Designing a nanobody against a Steinernema autophagy-related protein

A tryptophan on a helix is the most distinctive residue of this site on an autophagy-related protein from Steinernema. The site also takes in a phenylalanine, several strand residues and a helix rich in acidic side chains.

Target sequence: MQRVSVFQWEHSLKERLADAEHILTESSGERVPVVVERVSQSNLQPIIRKNHAIPVHWNFMTFIMFVRKWLRLKPEESLVCIVNETIPSMTTTMGEIYKSHKQEDKFVYFHYCEENVFG

Starting nanobody (VHH): QVQLVESGGGLVQAGGSLRLSCAASGFTFSKEAMRWYRQAPGKEREWVAAITSKGGTTYYADSVKGRFTISRDNAKNTVYLQMNSLKPEDTAVYYCNVKIYDEGGFGEDYWGQGTQVTVSA

Backbone model:
Amino acid sequence: MQRVSVFQWEHSLKERLADAEHILTESSGERVPVVVERVSQSNLQPIIRKNHAIPVHWNFMTFIMFVRKWLRLKPEESLVCIVNETIPSMTTTMGEIYKSHKQEDKFVYFHYCEENVFG
Amino acid sequence: QVQLVESGGGLVQAGGSLRLSCAASGFTFSKEAMRWYRQAPGKEREWVAAITSKGGTTYYADSVKGRFTISRDNAKNTVYLQMNSLKPEDTAVYYCNVKIYDEGGFGEDYWGQGTQVTVSA
């Protein structure tokens, strides 16, 4: 089942490649290009700024904590972040996730939702 | 604080040329890629061109490739868009843009006020 990306709809491949290559080059590979988007069925607030330069050495737990902070989630509110229809281990690094899941535009795409929406 | 100020727009006949400038301040210009976008009335803003922080690589939308040239002068904190062989469909407000990433890696777009380019038949 194919998930539609708003970022890919709003921005051409050439535009997305320019952004991703800038992130990789200017960070000397210490940051990876990431898109974070809401699953359409979710009631969580949308993240308006979708593309990010995430440190390669963050583990997935750290990434989740920053997404929760940005969304201003209360402790009782659930969050699931999905890449390629899977949930990485909390200890997997963002660099490892990037290598496994980057797309042709050199971004890796996360979609987020509440746990009950993920199902 | 980030400021971007575009200039150089105007009215030109089809086939003509214009050069846009964008003066930047409030960030380390030489460390950031710069972009041009445009928005025609009733249409969504569209990407036009991008240039790397050092100016070594440029990218163009297919609709402008071969006609437009993006460049930058890091000593003057200025990015340029040379627009040649202008067509009526190039009529739009042109915006310069920078995306700056915070320590957490989250990017924020900054836009100038825009400069109007009108190409008459």

All structures and binding outcomes here are predictions, with no affinity measurements behind them. Residues are numbered sequentially along each chain, not by an antibody scheme.

Initially, the binder's framework and its CDR1 and CDR2 loops meet the target helix from Lys14 to Glu26, while CDR3 reaches the strand around target His52. Each round makes substitutions in the parent sequence, the best binder so far.

Round 1. What happens on changing lysine 54 to arginine in CDR2?

Result: The substitution is expected to hurt. Neither side chain holds a lasting contact with the target, so the contacts do not explain the loss. Lys54 stays.

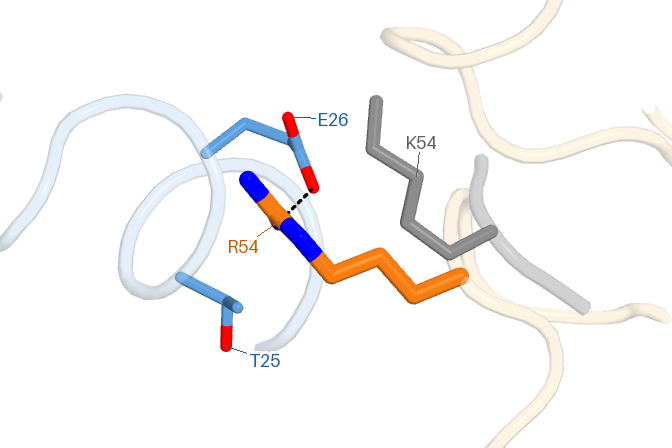
Lysine 54 to arginine near target Thr25 and Glu26, with the old side chain gray, the new one orange and target residues blue. The close-ups each come from a single predicted structure, whose polar contacts are dashed; some don't hold up in repeat predictions, and the text doesn't count them.

Round 2. How do serine 53 to lysine and tyrosine 59 to valine in CDR2 fare alongside glycine 107 to asparagine in CDR3?

Result: The set is predicted to be severely damaging and is dropped. In the parent sequence, Ser53 hydrogen-bonds to target Glu26, Tyr59 rests on target Ala18 and hydrogen-bonds to Glu21, and Gly107 grazes target Arg49, Asn51 and His52. The variant cannot be placed reliably. Disrupted helix contacts may be responsible, but no single substitution can be blamed.

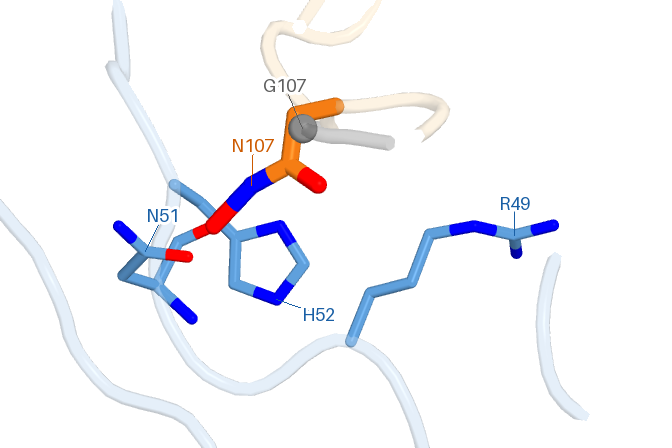
Glycine 107 to asparagine, with target Arg49, Asn51 and His52.

Round 3. What does glycine 107 to serine do alone?

Result: It is predicted to be tolerated. Ser107 forms backbone hydrogen bonds to target Arg49 and His52 and also bonds to the backbone of target Asn51. These may only repay the cost of taking polar groups out of water. The parent sequence keeps glycine.

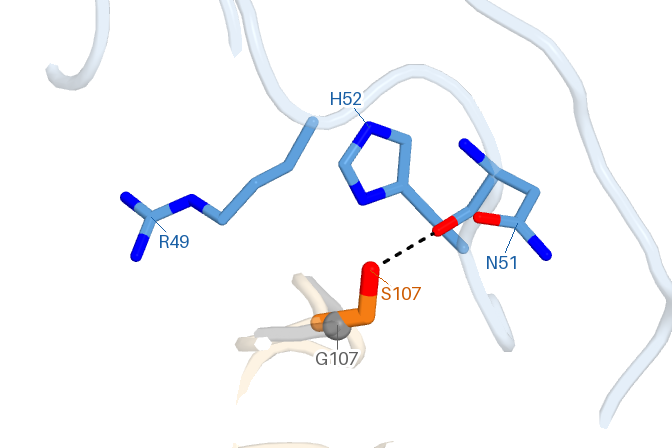
Glycine 107 to serine beside target Arg49, Asn51 and His52.

Round 4. What follows from changing glycine 105 to leucine in CDR3?

Result: Reduced affinity is expected. Gly105 makes a backbone-to-backbone hydrogen bond with target Ala53, in a strand, whereas the leucine variant has no dependable modelled position. A bulky side chain may obstruct that close approach. Glycine is retained.

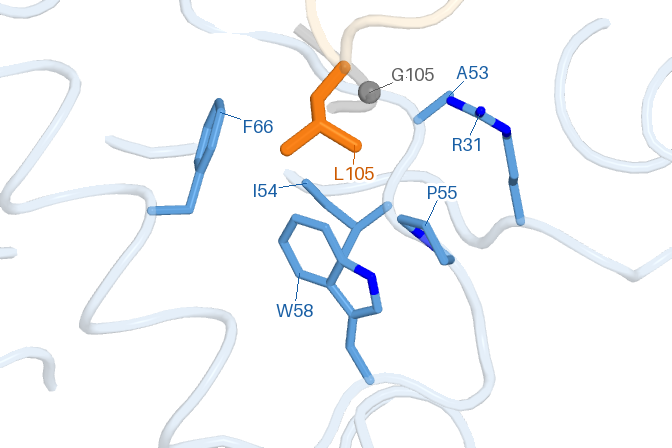
Glycine 105 to leucine among target Arg31, Ala53, Ile54, Pro55, Trp58 and Phe66.

Round 5. What is the effect of glutamate 32 to isoleucine in CDR1, with tyrosine 101 to histidine and glycine 104 to valine in CDR3?

Result: Together they are expected to hurt badly, and none is kept. Beforehand, Tyr101 lies against target Ile23, His52 and Ala53, while Glu32 skims target His22 and Gly104 skims target Arg31, Ile54 and Trp58. Afterwards, the binder's placement is uncertain. Shrinking the tyrosine ring is a plausible cause, though this round does not isolate it.

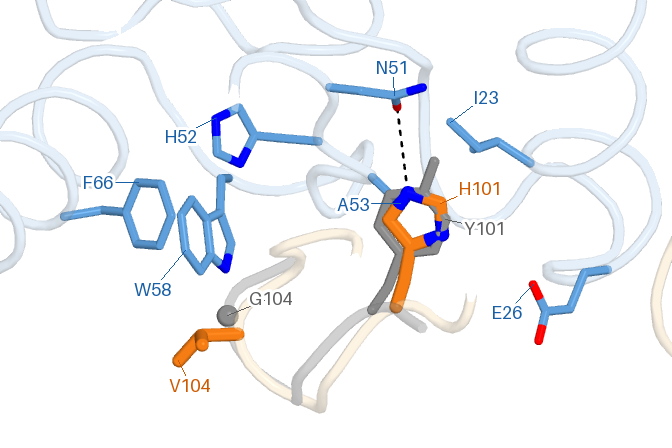
Tyrosine 101 to histidine and glycine 104 to valine, with target residues including Ile23, His52, Ala53 and Trp58.

Round 6. How does the binder respond to glycine 104 to tyrosine?

Result: This substitution is expected to enhance affinity and joins the parent sequence. Glycine's faint contacts with target Arg31, Ile54 and Trp58 give way to faint ones with Arg31 and Phe66, and binder Lys99 loses its hydrogen bond to target Asn51. An aromatic neighbour for Phe66 or a stiffer loop might help, but the contacts alone do not account for the gain.

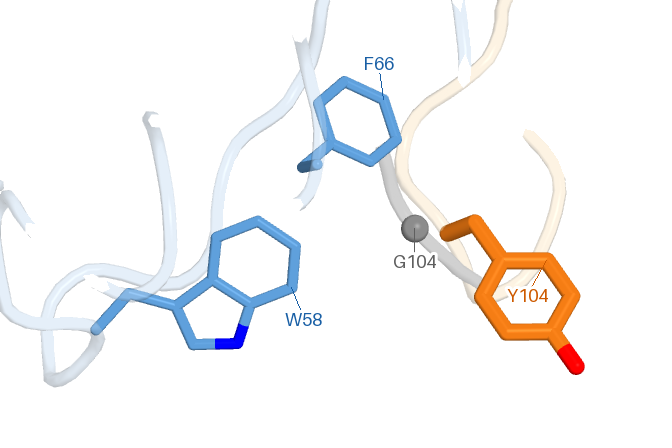
Glycine 104 to tyrosine, with target Trp58 and Phe66.

Round 7. What about glycine 55 to lysine in CDR2?

Result: The change is predicted to be advantageous and is carried forward. Position 55 has no persistent target contact before or after. Its neighbour Lys54, however, now hydrogen-bonds to the backbone of target Thr25 and leans on Glu26, suggesting an indirect benefit through the loop's shape.

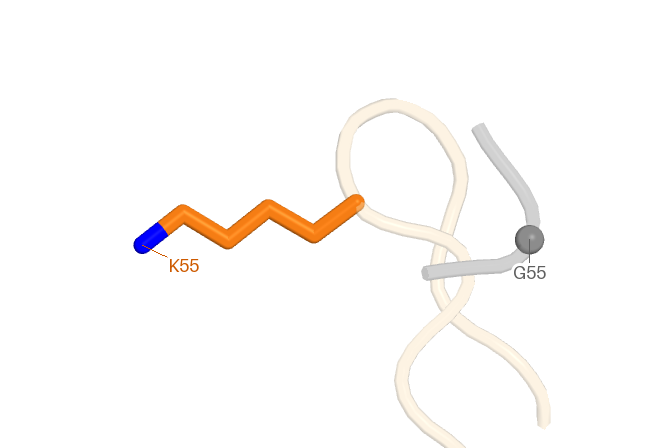
Glycine 55 to lysine, with the old binder laid onto the new pose and no target residue near enough to draw.

Round 8. What comes of combining lysine 54 to arginine with two CDR3 substitutions, glutamate 103 to glycine and tyrosine 104 to glycine?

Result: Affinity is expected to fall sharply, so the parent sequence stands. Arg54 keeps lysine's contacts with target Thr25 but loses the packing against Glu26 and a hydrogen bond to Ser28. Gly103 preserves the backbone hydrogen bond to target Arg31. Tyr104, by now resting on target Phe66, becomes a glycine that only brushes it. The losses at 54 and 104 agree with rounds 1 and 6, though their shares cannot be separated.

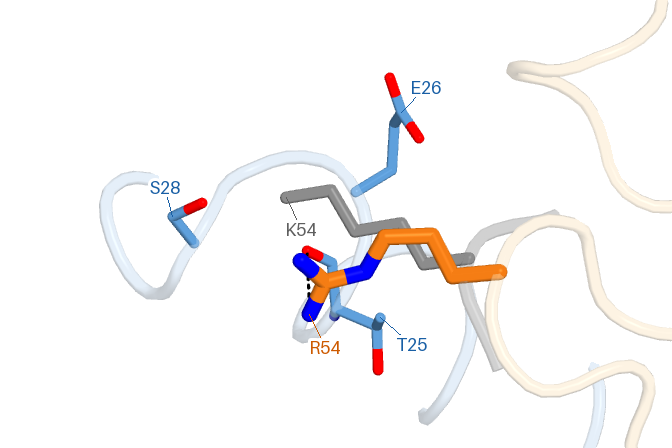
Lysine 54 to arginine beside target Thr25, Glu26 and Ser28.

Round 9. How does tyrosine 59 to lysine in CDR2 fare?

Result: It is predicted to be highly damaging and is discarded. Tyr59 lies across target Ala18 and Glu21, and with lysine no trustworthy arrangement emerges. Although lysine could in principle pair with the glutamate, a flexible charged chain probably covers this helix less well than a flat ring.

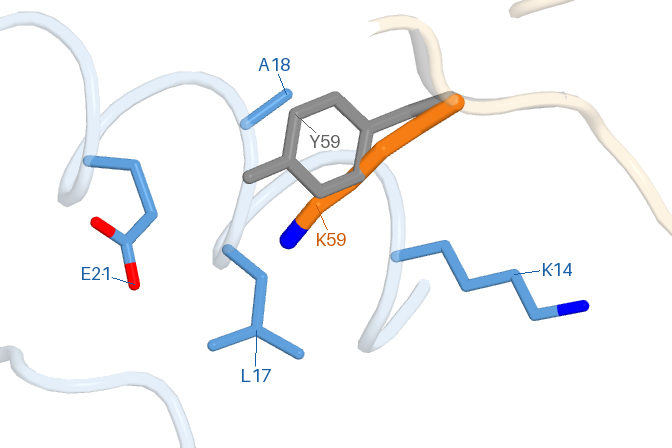
Tyrosine 59 to lysine, with the variant laid onto the earlier design's pose near target Lys14, Leu17, Ala18 and Glu21.

Round 10. What do tyrosine 104 to isoleucine, phenylalanine 106 to tryptophan and glycine 107 to leucine do together in CDR3?

Result: Predicted binding is essentially unchanged. Ile104 still meets target Phe66, and Trp106 adds Phe66 to phenylalanine's contacts with target His52 and Trp70. Leu107 presses against target Arg49 and Asn51, with backbone hydrogen bonds to Arg49 and His52. Binder Lys99 shifts its packing from target Asn51 to Asp19. Gains and costs may cancel, and the set is not adopted.

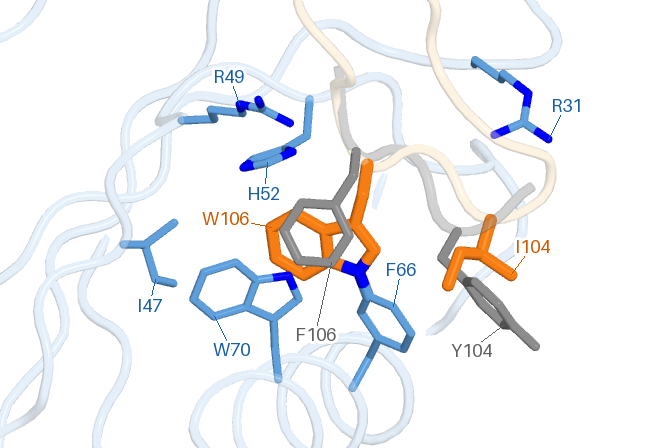
Phenylalanine 106 to tryptophan and tyrosine 104 to isoleucine, with target Arg31, Ile47, Arg49, His52, Phe66 and Trp70.

Round 11. What does glycine 107 to serine do in the current parent sequence?

Result: Again it is predicted to be tolerated, without benefit. Light contact with target Arg49 and Asn51 becomes a hydrogen bond to the Asn51 backbone, which apparently adds little. Gly107 remains.

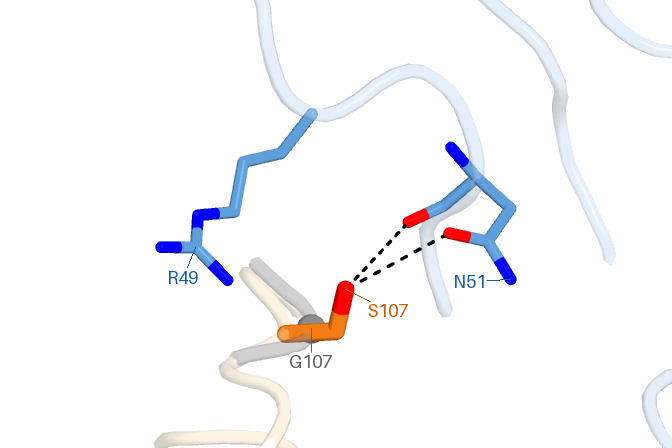
Glycine 107 to serine near target Arg49 and Asn51.

Round 12. What is the effect of glutamate 32 to serine in CDR1?

Result: It is expected neither to help nor to hurt. Glu32 hydrogen-bonds to target His22 in this parent sequence, while the shorter serine scarcely reaches it, so that bond seems dispensable. The substitution is not taken up in this round.

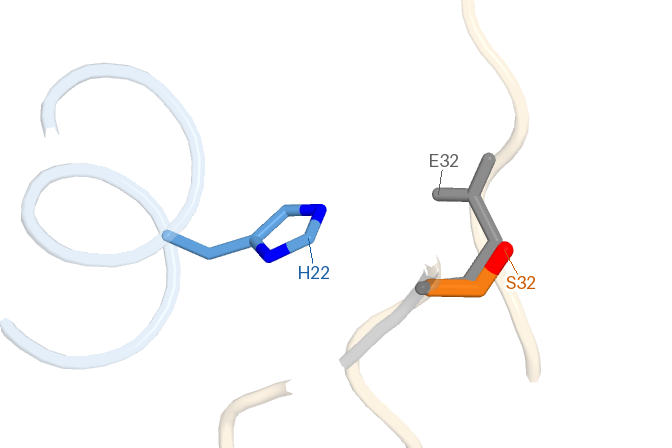
Glutamate 32 to serine beside target His22.

Round 13. What if glutamate 32 to serine comes with alanine 33 to leucine in CDR1 and phenylalanine 106 to isoleucine in CDR3?

Result: The combination is expected to help, and all three enter the parent sequence. Ser32 again gives up the hydrogen bond to target His22. Where alanine meets only His22, Leu33 also covers target Ala18 and Asp19. Ile106 keeps target His52 and Trp70 and adds Arg49 and Phe66, while binder Lys99 regains its hydrogen bond to target Asn51. Since Ser32 alone is neutral, better hydrophobic fit is a likely reason, but neither Leu33 nor Ile106 can be credited individually.

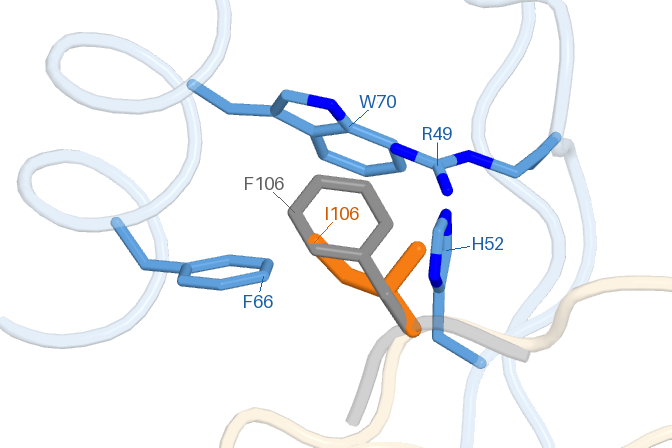
Phenylalanine 106 to isoleucine among target Arg49, His52, Phe66 and Trp70.

Round 14. How does glutamate 103 to serine in CDR3 turn out?

Result: No real change in affinity is expected. Both residues hydrogen-bond to target Arg31 through their backbone, as glycine does in round 8, which suggests the side chain matters little. Glu103 stays.

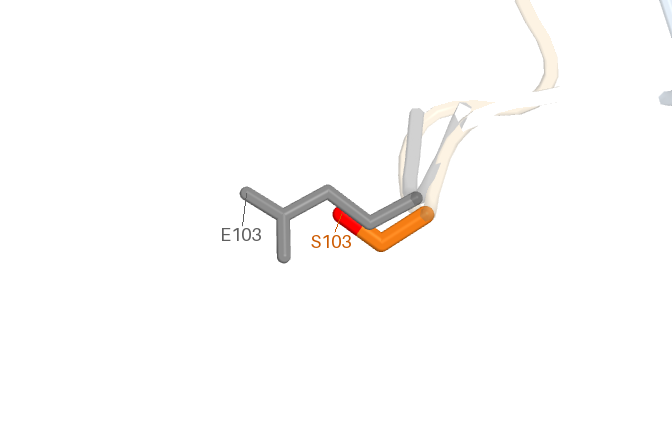
Glutamate 103 to serine, with no target residue close enough to be shown.

Round 15. What follows from serine 53 to histidine in CDR2?

Result: The substitution is predicted to be damaging and is set aside. Histidine keeps the hydrogen bond to target Glu26 and adds packing there, but binder Lys99 loses its bond to target Asn51. The larger ring may shift how the nanobody sits.

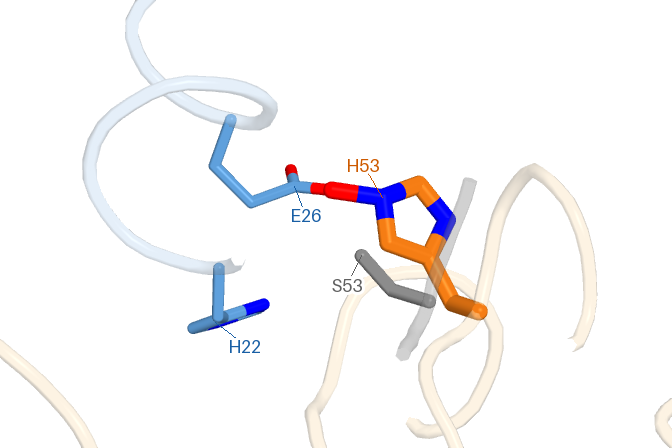
Serine 53 to histidine, with target His22 and Glu26.

Round 16. What happens with glycine 105 to arginine in CDR3?

Result: This is expected to reduce affinity, so glycine remains. Arg105 contacts target Arg31, Ala53 and Pro55 and makes a backbone hydrogen bond to His52, but forfeits the backbone pairing with Ala53 and brings positive charge close to Arg31. Binder Lys99 and Tyr101 lose hydrogen bonds to target Asn51, and Ile106 leaves target Phe66. Because uncharged leucine also hurts in the predictions, bulk or lost flexibility is a likelier shared cause than repulsion.

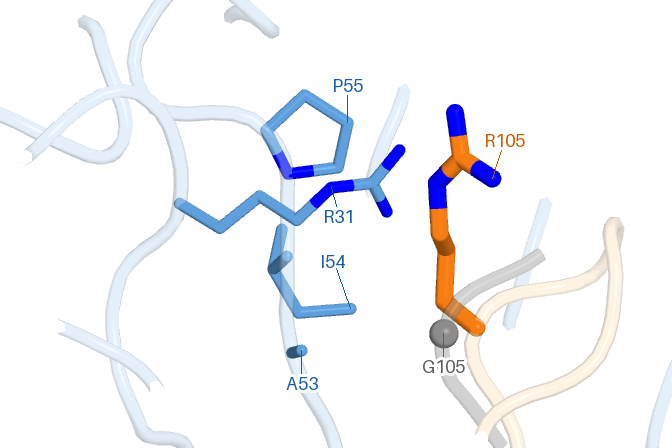
Glycine 105 to arginine near target Arg31, Ala53, Ile54 and Pro55.

Round 17. How does the binder respond to tyrosine 59 to arginine?

Result: Arginine is expected to hurt and is not kept. It maintains tyrosine's contact with target Ala18, reaches Leu17 and forms a salt bridge with Glu21, so the contacts offer no clear explanation. Taken with lysine in round 9, it suggests that a ring suits this spot better than a flexible positive chain.

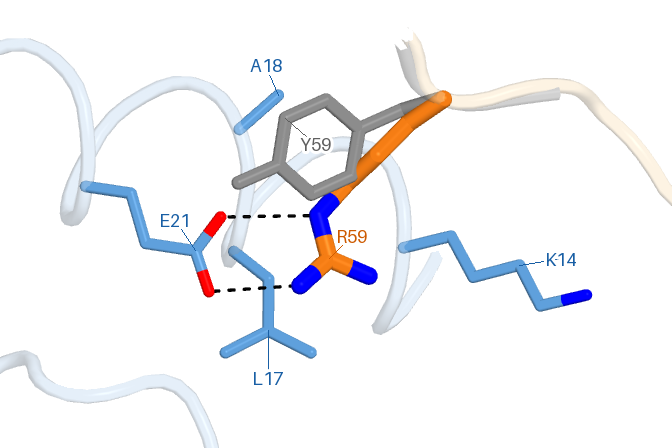
Tyrosine 59 to arginine, with target Lys14, Leu17, Ala18 and Glu21.

Round 18. What does tyrosine 101 to aspartate do in CDR3?

Result: A damaging effect is predicted, and tyrosine stays. Tyr101 nestles against target Ile23, His52 and Ala53 and hydrogen-bonds to Asn51, whereas aspartate sustains no contact. Binder Gly105 loses its bond to target Ala53. Target Arg49 loses its packing with binder Ile106 and its salt bridge with binder Glu108, and now has the like-charged binder Lys99 nearby. The ring therefore seems to position much of CDR3.

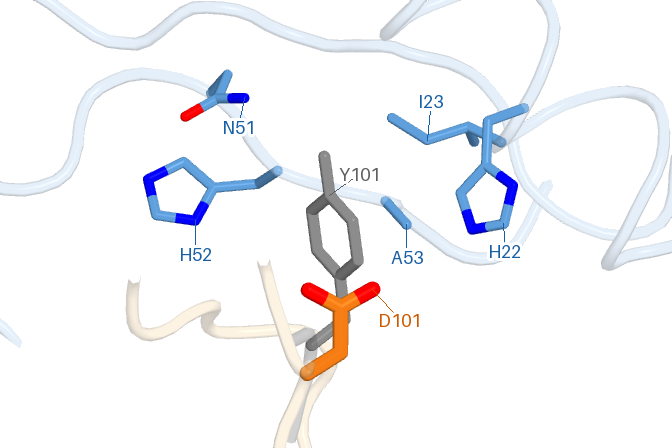
Tyrosine 101 to aspartate among target His22, Ile23, Asn51, His52 and Ala53.

The best design overall is: QVQLVESGGGLVQAGGSLRLSCAASGFTFSKSLMRWYRQAPGKEREWVAAITSKKGTTYYADSVKGRFTISRDNAKNTVYLQMNSLKPEDTAVYYCNVKIYDEYGIGEDYWGQGTQVTVSA

It carries glutamate 32 to serine, alanine 33 to leucine, glycine 55 to lysine, glycine 104 to tyrosine and phenylalanine 106 to isoleucine. It is predicted to bind far better than the start, with moderate confidence in the modelled interface.

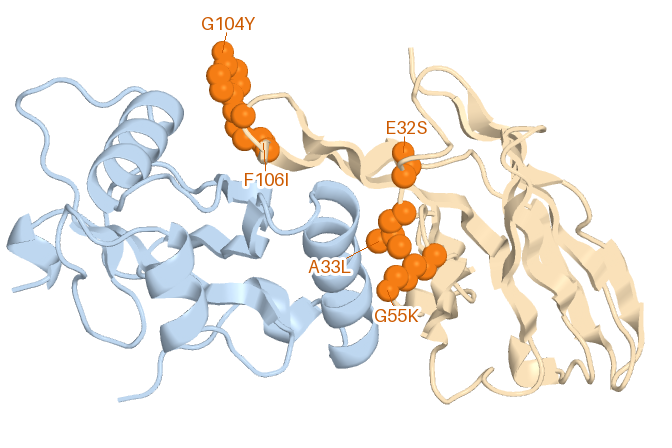
The whole final complex, with the target pale blue, the binder pale orange and side chains that differ from the start as orange spheres.

Along the target's acidic helix, the predictions favor an aromatic Tyr59 over target Ala18 and a small, polar Ser53 at target Glu26. Untested binder residues also meet this face: Arg35 and Asp62 form salt bridges with target Asp19 and Lys14 respectively, and Tyr37 and Trp47 lie against target Glu15.

At the strand, they favor the ring of Tyr101 and a glycine at 105 for backbone pairing with target Ala53, accompanied by Lys99 at target Asn51 and Glu108 at target Arg49. Aliphatic Leu33 by target His22 and Ile106 by target Phe66 and Trp70 are favored as a set with Ser32. Tyr104 and Lys55 are each predicted to help, though neither holds a firm contact in the final model, and positions 32, 103 and 107 accept serine.

The predictions argue against bulk at binder positions 53 and 105, arginine at 54, and trading the tyrosines at 59 and 101 for charged side chains, even where a new salt bridge is on offer.